# Reading the interface between a nanobody and a CheW-like domain

The starting design is a nanobody (VHH) of 121 residues, set against a bacterial CheW-like domain-containing protein. All structures and binding outcomes here come from computation, not measurement.

Target: MANNISVVEDGKKQFIVVKIGSEQYGIDISYVDNIVRMQKITRVPKAQTYFKGIINLRGEIVPVMSIRTRMDLEPDVFTDVTRIIILKLEEHGVLGLIVDEVKEVVTLGPDEIDKVAYDARNSKSNFINGVGKHGEELISLFDTNSIIDESESV

Starting nanobody: QVQLQESGGGLEQPGGSLRLSCATSGVDLDDVFIGWYRQAPGKQRELVATFAVDTEVIYADFVEGRFTISRDNAKNTVYLQMNGLRPEDTAVYYCHALRISPRRVSWYHYWGQGTQVTVSS

In silico complex, binder last:
Amino acid sequence: MANNISVVEDGKKQFIVVKIGSEQYGIDISYVDNIVRMQKITRVPKAQTYFKGIINLRGEIVPVMSIRTRMDLEPDVFTDVTRIIILKLEEHGVLGLIVDEVKEVVTLGPDEIDKVAYDARNSKSNFINGVGKHGEELISLFDTNSIIDESESV
Amino acid sequence: QVQLQESGGGLEQPGGSLRLSCATSGVDLDDVFIGWYRQAPGKQRELVATFAVDTEVIYADFVEGRFTISRDNAKNTVYLQMNGLRPEDTAVYYCHALRISPRRVSWYHYWGQGTQVTVSS
């Protein structure tokens, strides 16, 4: 991968900073395939409410999830800066995440990341595996794998 | 177990017609996005048409009204009526289902084996 993603050395990682509600979150760029504008979402039958539906992305049907709803936050408010982050999930293919805004890309070293353990008493901690320090701001680091809740069905 | 079995492909002249069938089992047609993709040699697989919720249908732009998707729930079968065939419609056509789990954060794609459609020039 030569374009737009540099090799990160010395334990540094790159994150796409997004706004979800009133807070900022970092999504590990290694999971991100693309960022697209909002488009028509076709509703899904009998799915959990955080599955908003599907989009047709260049001839592929991609499921789309509201991260606000997944995290039990206030309902989505779609604006002209709302974006869909297309995630690559090795075992499941691609998933679109609706975020309120894409802010920037940041690079954080190990000394700028405090790891956060899962805490069953704090429901929001289910989706965060660390806190990043970027300048004077704190960025909750999103645990991309926490979105998936699947055992193999047979 | 979800199974999808296509039939109805073949050789046709430009302007001709074909009707593809997809026999399904192991799935309720009202619970999935079900329809058709195609893949021409050396190209990526692309959506042709699919049923969505409440009989809403999504067609790819290249269909341009020439193809019509339909289904018969009593027979568990989905159809693609292909009219006005062109040489660029030559491809393997696949039946496809996308099931989004009603109880988990998971989704599944199912594919048939494909049926060849060839439109001569």

Numbering runs sequentially along each chain, without an antibody scheme. The nanobody's CDR1 and CDR2 lie over the target's stretch from K40 to K46, while framework residues Y37 and L47 meet the target's I61. CDR3 sets V105 and W107 against a largely hydrophobic surface and runs alongside the target's acidic tail. Each mutant is compared with the template, the best design so far.

## 1. S101Y

Q: What is the predicted binding consequence of S101Y?

A: None. The binder's S101, in CDR3, only grazes the target's A47, and tyrosine finds no lasting partner. Nearby, the binder's R104 and S106 gain polar bonds to the target's E150, while V105 loses the target's I148. These shifts may offset each other. The template stays.

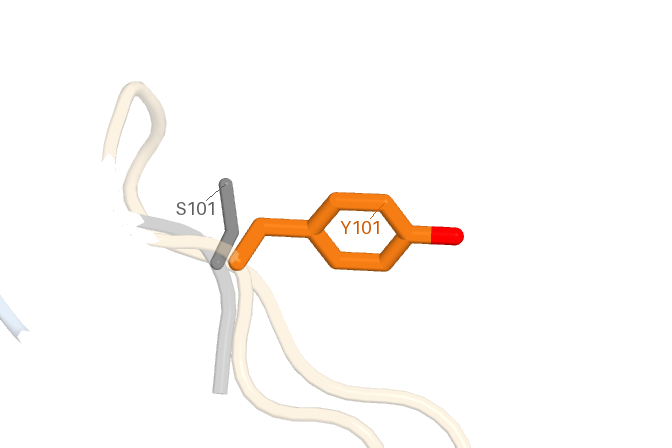
S101Y, with no target residue near enough to draw; close-ups show old side chains in gray, new ones in orange and target residues in blue. Only one of the repeated predictions is pictured each time, with dashes for its possible hydrogen bonds; some don't hold up in repeat predictions, and the text doesn't count them.

## 2. V53M+D54H+R103G+S106L

Q: Is V53M+D54H+R103G+S106L predicted to favour binding or disfavour it?

A: It strongly disfavours it, and the mutant cannot be placed reliably. In the template, CDR2's V53 rests on the target's R43, V44 and P45, and CDR3's S106 on its E150. The binder's D54 and R103 are marginal. Bulkier side chains at 53 and 106 might crowd their neighbours, but no single mutation can be blamed.

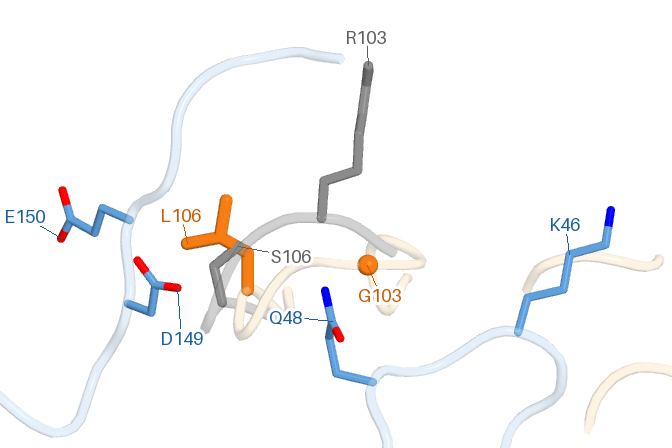
S106L and R103G with target residues K46, Q48, D149 and E150.

## 3. I34M+V53E+V105I+S106D

Q: What is I34M+V53E+V105I+S106D expected to do to binding?

A: It weakens binding greatly, leaving no dependable pose. CDR1's I34 has no steady contact to lose, and V105I is a modest enlargement. However, V53E puts a charge against the target's nonpolar V44 and P45, and S106D puts an acid beside its E150. Either could be costly.

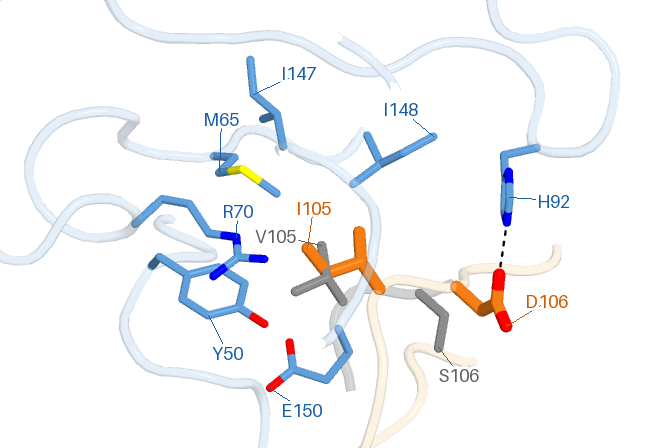
V105I and S106D with target residues including Y50, R70, H92, I148 and E150.

## 4. D54I+I100V+R104H+Y108F

Q: Does D54I+I100V+R104H+Y108F make the modelled association less stable?

A: Yes, much less, and the binding arrangement becomes uncertain. D54I alters a peripheral CDR2 position. In CDR3, I100V shortens a side chain lying on the target's V44 and F51, R104H removes a positive charge beside its D149, and Y108F deletes the hydroxyl that can bond to its E150. Small losses may add up.

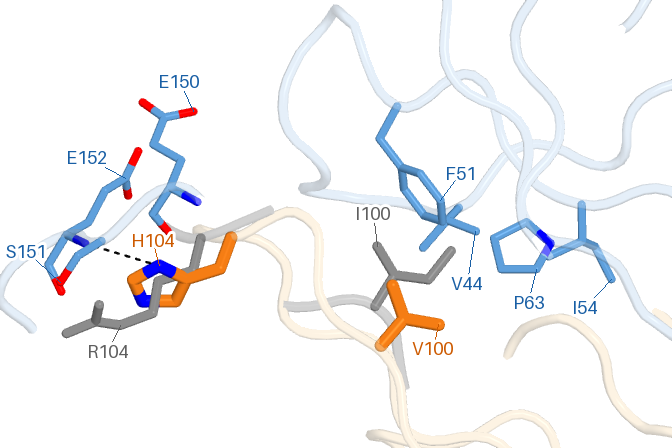
R104H and I100V with target residues including V44, F51, E150 and E152.

## 5. V105D

Q: Which word sums up the computed effect of V105D on binding?

A: Decline. The binder's V105 nestles among the target's Y50, R70, I147, I148 and D149, and pairs backbone to backbone with D149. With aspartate, no convincing pose emerges. Since this mutation stands alone, it suggests that the site tolerates an acid poorly, probably because the charge would be partly buried and close to D149.

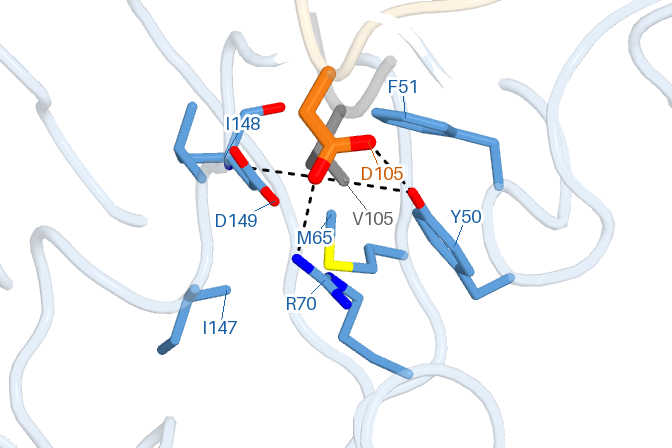
V105D with target residues including Y50, R70, I147, I148 and D149.

## 6. D30Y+D31G+V32T+I100V

Q: Does the prediction for D30Y+D31G+V32T+I100V favour binding or disfavour it?

A: It disfavours it heavily, with no trustworthy placement. CDR1's D30 and V32 have little or no contact, but D31G removes the acid that pairs with the target's K46. I100V again trims a hydrophobic CDR3 contact. An altered CDR1 shape could also contribute.

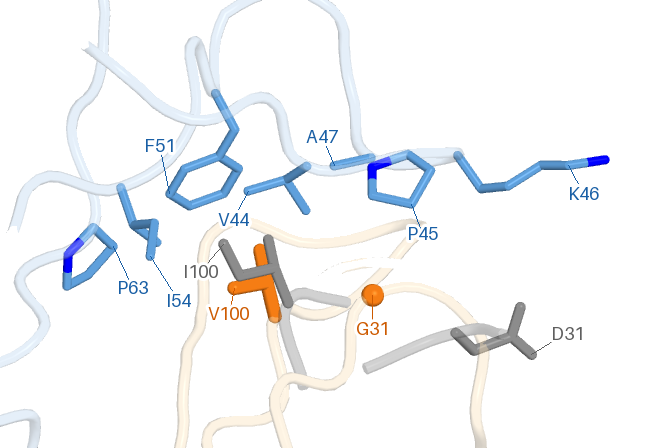
I100V and D31G with target residues including V44, P45, K46 and F51.

## 7. D31R+F33E+A52F+R103G

Q: What does D31R+F33E+A52F+R103G do to predicted binding?

A: It weakens it sharply, and the pose is unresolved. In CDR1, D31R turns attraction to the target's K46 into likely repulsion, and F33E swaps a ring lying on the target's T42, V44, P45 and I54 for an acid. A52F adds CDR2 bulk near T42, while R103G makes CDR3 more flexible. Their separate effects are unknown.

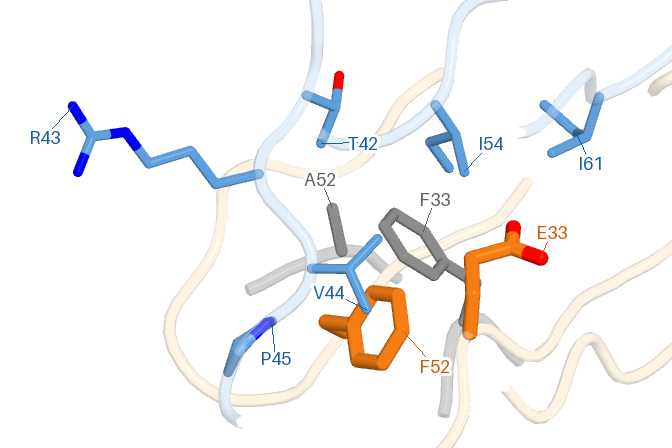
F33E and A52F with target residues including T42, V44, P45 and I54.

## 8. V53E+V105F+S106P+Y108T

Q: Is the association expected to be less stable with V53E+V105F+S106P+Y108T?

A: Yes, far less, and no reliable complex is found. Besides charging the CDR2 contact at 53, this mutant remodels the CDR3 segment along the target's tail. Phenylalanine needs more room than valine, proline constrains the backbone next to the pairing with the target's D149, and threonine may be too short to reach its E150.

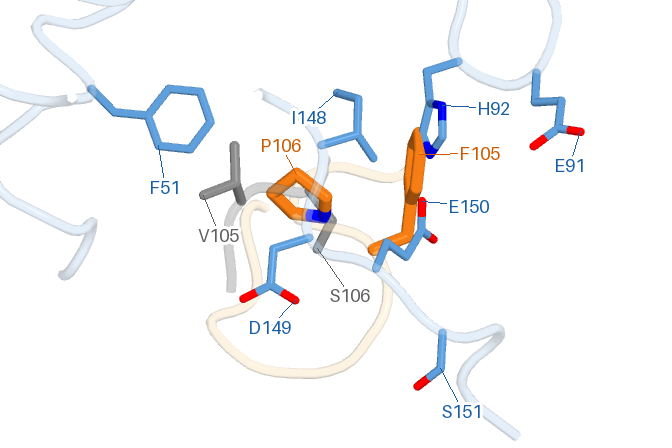
V105F and S106P, laid onto the earlier design's pose, with target residues including F51, H92, D149 and E150.

## 9. E56P+V105F+Y108T+H109E

Q: How is E56P+V105F+Y108T+H109E predicted to affect binding?

A: Decline, and a steep one, without a credible pose. CDR2's E56 gives up the charge that pairs with the target's K40, and CDR3's H109, which just brushes the target's I61, becomes acidic. V105F and Y108T recur from the previous mutant, which makes them suspects without isolating either.

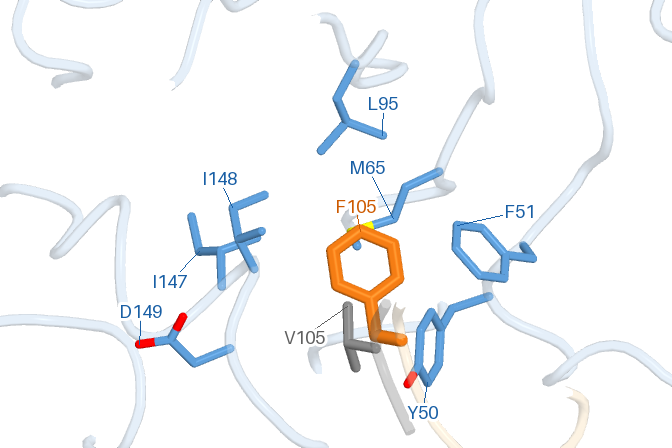
V105F with target residues including Y50, F51, M65, L95 and I148.

## 10. V53I+P102R+S106T+Y108R

Q: Does V53I+P102R+S106T+Y108R favour or disfavour modelled binding?

A: It favours it, and this mutant becomes the template. CDR2's I53 keeps only the contact with the target's P45. In CDR3, T106 stays against the target's E150 and gains a hydrogen bond to its H92, while R104 picks up contacts with its Q48 and E150.

There are apparent costs. R102 lies against the target's like-charged K46, R108 has no steady partner, and the binder's D31 loses its salt bridge. V105 also slips off the target's I147 and I148. Extra positive charge may suit the acidic tail, but the gain belongs to the set as a whole.

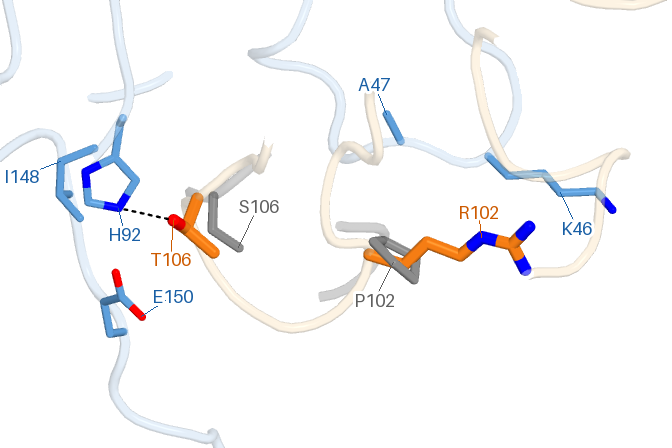
S106T and P102R with target residues including K46, H92 and E150.

## 11. F33G+R102D

Q: What should F33G+R102D do to binding, according to the prediction?

A: It weakens binding severely, and no firm pose remains. An acid at CDR3 position 102 might seem a better neighbour for the target's K46. But F33G also strips away the CDR1 ring covering the target's V44 and I54. That loss is a plausible cause, though R102D may contribute too.

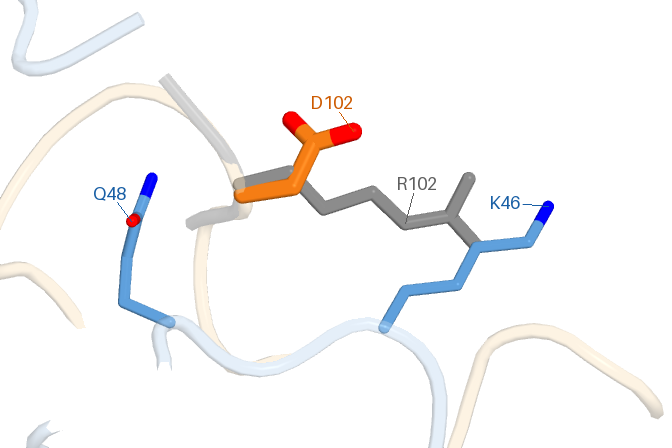
R102D with target residues K46 and Q48.

## 12. F33V+I58Q+R102F+H109Q

Q: Does F33V+I58Q+R102F+H109Q make the computed association less stable?

A: Yes, by a wide margin. V33 still touches the target's V44 and I54, F102 rests on its K46 and A47, and Q109 stays peripheral. However, CDR2's Q58 largely lets go of the target's T42, and the binder's L47 and T50 come off its I61. Thinner hydrophobic packing seems to outweigh any relief from charge repulsion at 102.

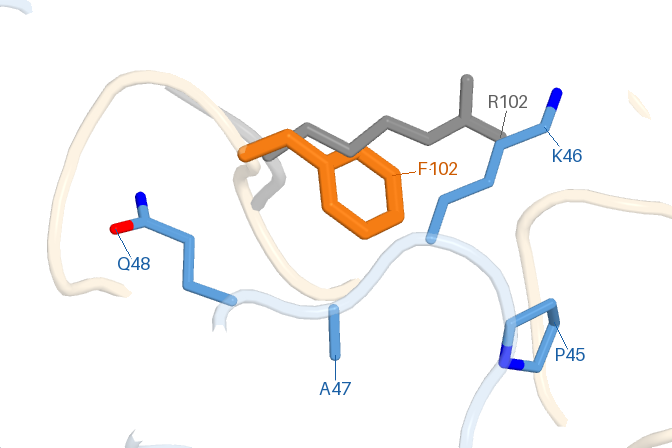
R102F with target residues P45, K46, A47 and Q48.

## 13. S101Y

Q: What verdict describes the predicted consequence of S101Y on the current template?

A: Improvement, so Y101 is carried forward. The binder's S101 only skims the target's Q48, tyrosine again has no steady contact, and R104 loses its backbone hydrogen bond to Q48. The contacts do not explain the gain. Since S101Y is neutral in the starting design, its effect may depend on the surrounding CDR3 sequence.

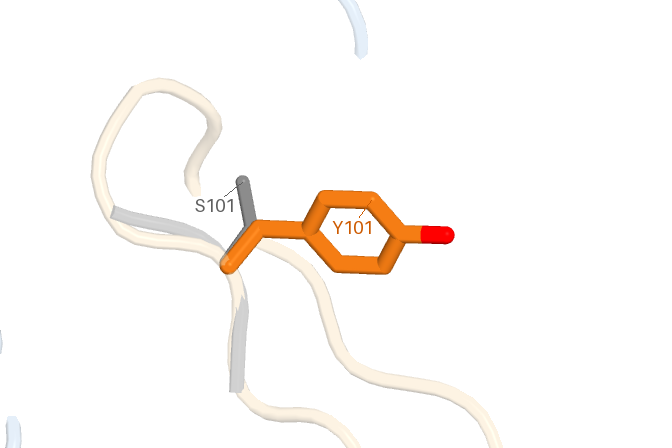
S101Y, with no target residue close enough to be drawn.

## 14. V105F+T106L

Q: Is V105F+T106L expected to favour binding or disfavour it?

A: It disfavours it, and the template is kept. F105 reaches the target's F51, M65, L95, I147 and I148, but the backbone pairing with D149 disappears. L106 cannot make threonine's hydrogen bonds to the target's H92 and E150, and the binder's W107 loses the target's F51 and L89. The larger ring may displace W107, although the two mutations cannot be separated.

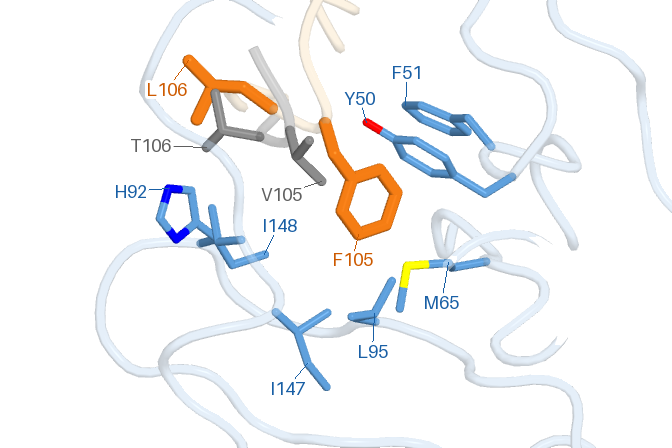
V105F and T106L with target residues including Y50, F51, M65, H92 and L95.

## 15. E56P+T106S

Q: What does E56P+T106S do to modelled binding?

A: It strengthens it, and both mutations are kept. In this template, CDR2's E56 hardly touches the target, and proline makes no steady contact. S106, the original residue, retains the hydrogen bonds to the target's H92 and E150. Elsewhere, the binder's F33, Y37 and I58 gain packing on the target's T42, E60 and I54, respectively. Proline may settle CDR2, but neither mutation is tested alone.

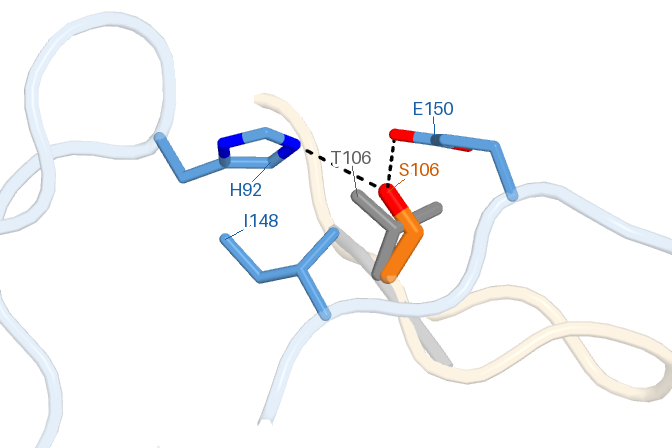
T106S with target residues H92, I148 and E150.

## The best design and what the target wants

The best design carries V53I+E56P+S101Y+P102R+Y108R. It is predicted to bind far better than the start, with a confidently modelled interface.

Final nanobody: QVQLQESGGGLEQPGGSLRLSCATSGVDLDDVFIGWYRQAPGKQRELVATFAIDTPVIYADFVEGRFTISRDNAKNTVYLQMNGLRPEDTAVYYCHALRIYRRRVSWRHYWGQGTQVTVSS

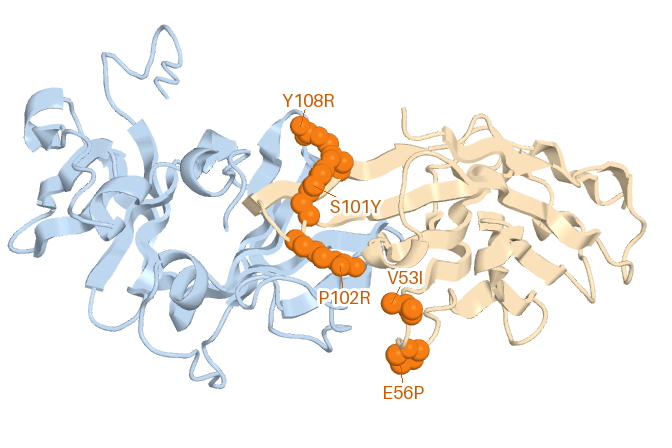
The final complex, with the target in pale blue, the binder in pale orange and side chains that differ from the start as orange spheres.

The predictions favour hydrophobic cover for the target's T42, V44, P45, F51 and I54, supplied by the binder's F33, I53, I58 and I100. The target's I61 is held by the binder's Y37, L47, T50, H96 and L98. W107, never mutated, lies in the patch around the target's F51, P63, M65, L89 and L95.

Along the target's tail, they favour a compact valine at binder position 105, paired by its backbone with D149, and a small hydroxyl side chain at 106 for H92 and E150. The binder's R104 and R108 form salt bridges with E150, and R104 also pairs with E152. Y101 and P56 are retained without steady target contacts.

The clearest thing to avoid is aspartate at 105. With less certainty, because these mutations come only in combinations, the predictions also discourage replacing F33, shortening I100, putting an acid at 53, or adding bulk at 105 and 106.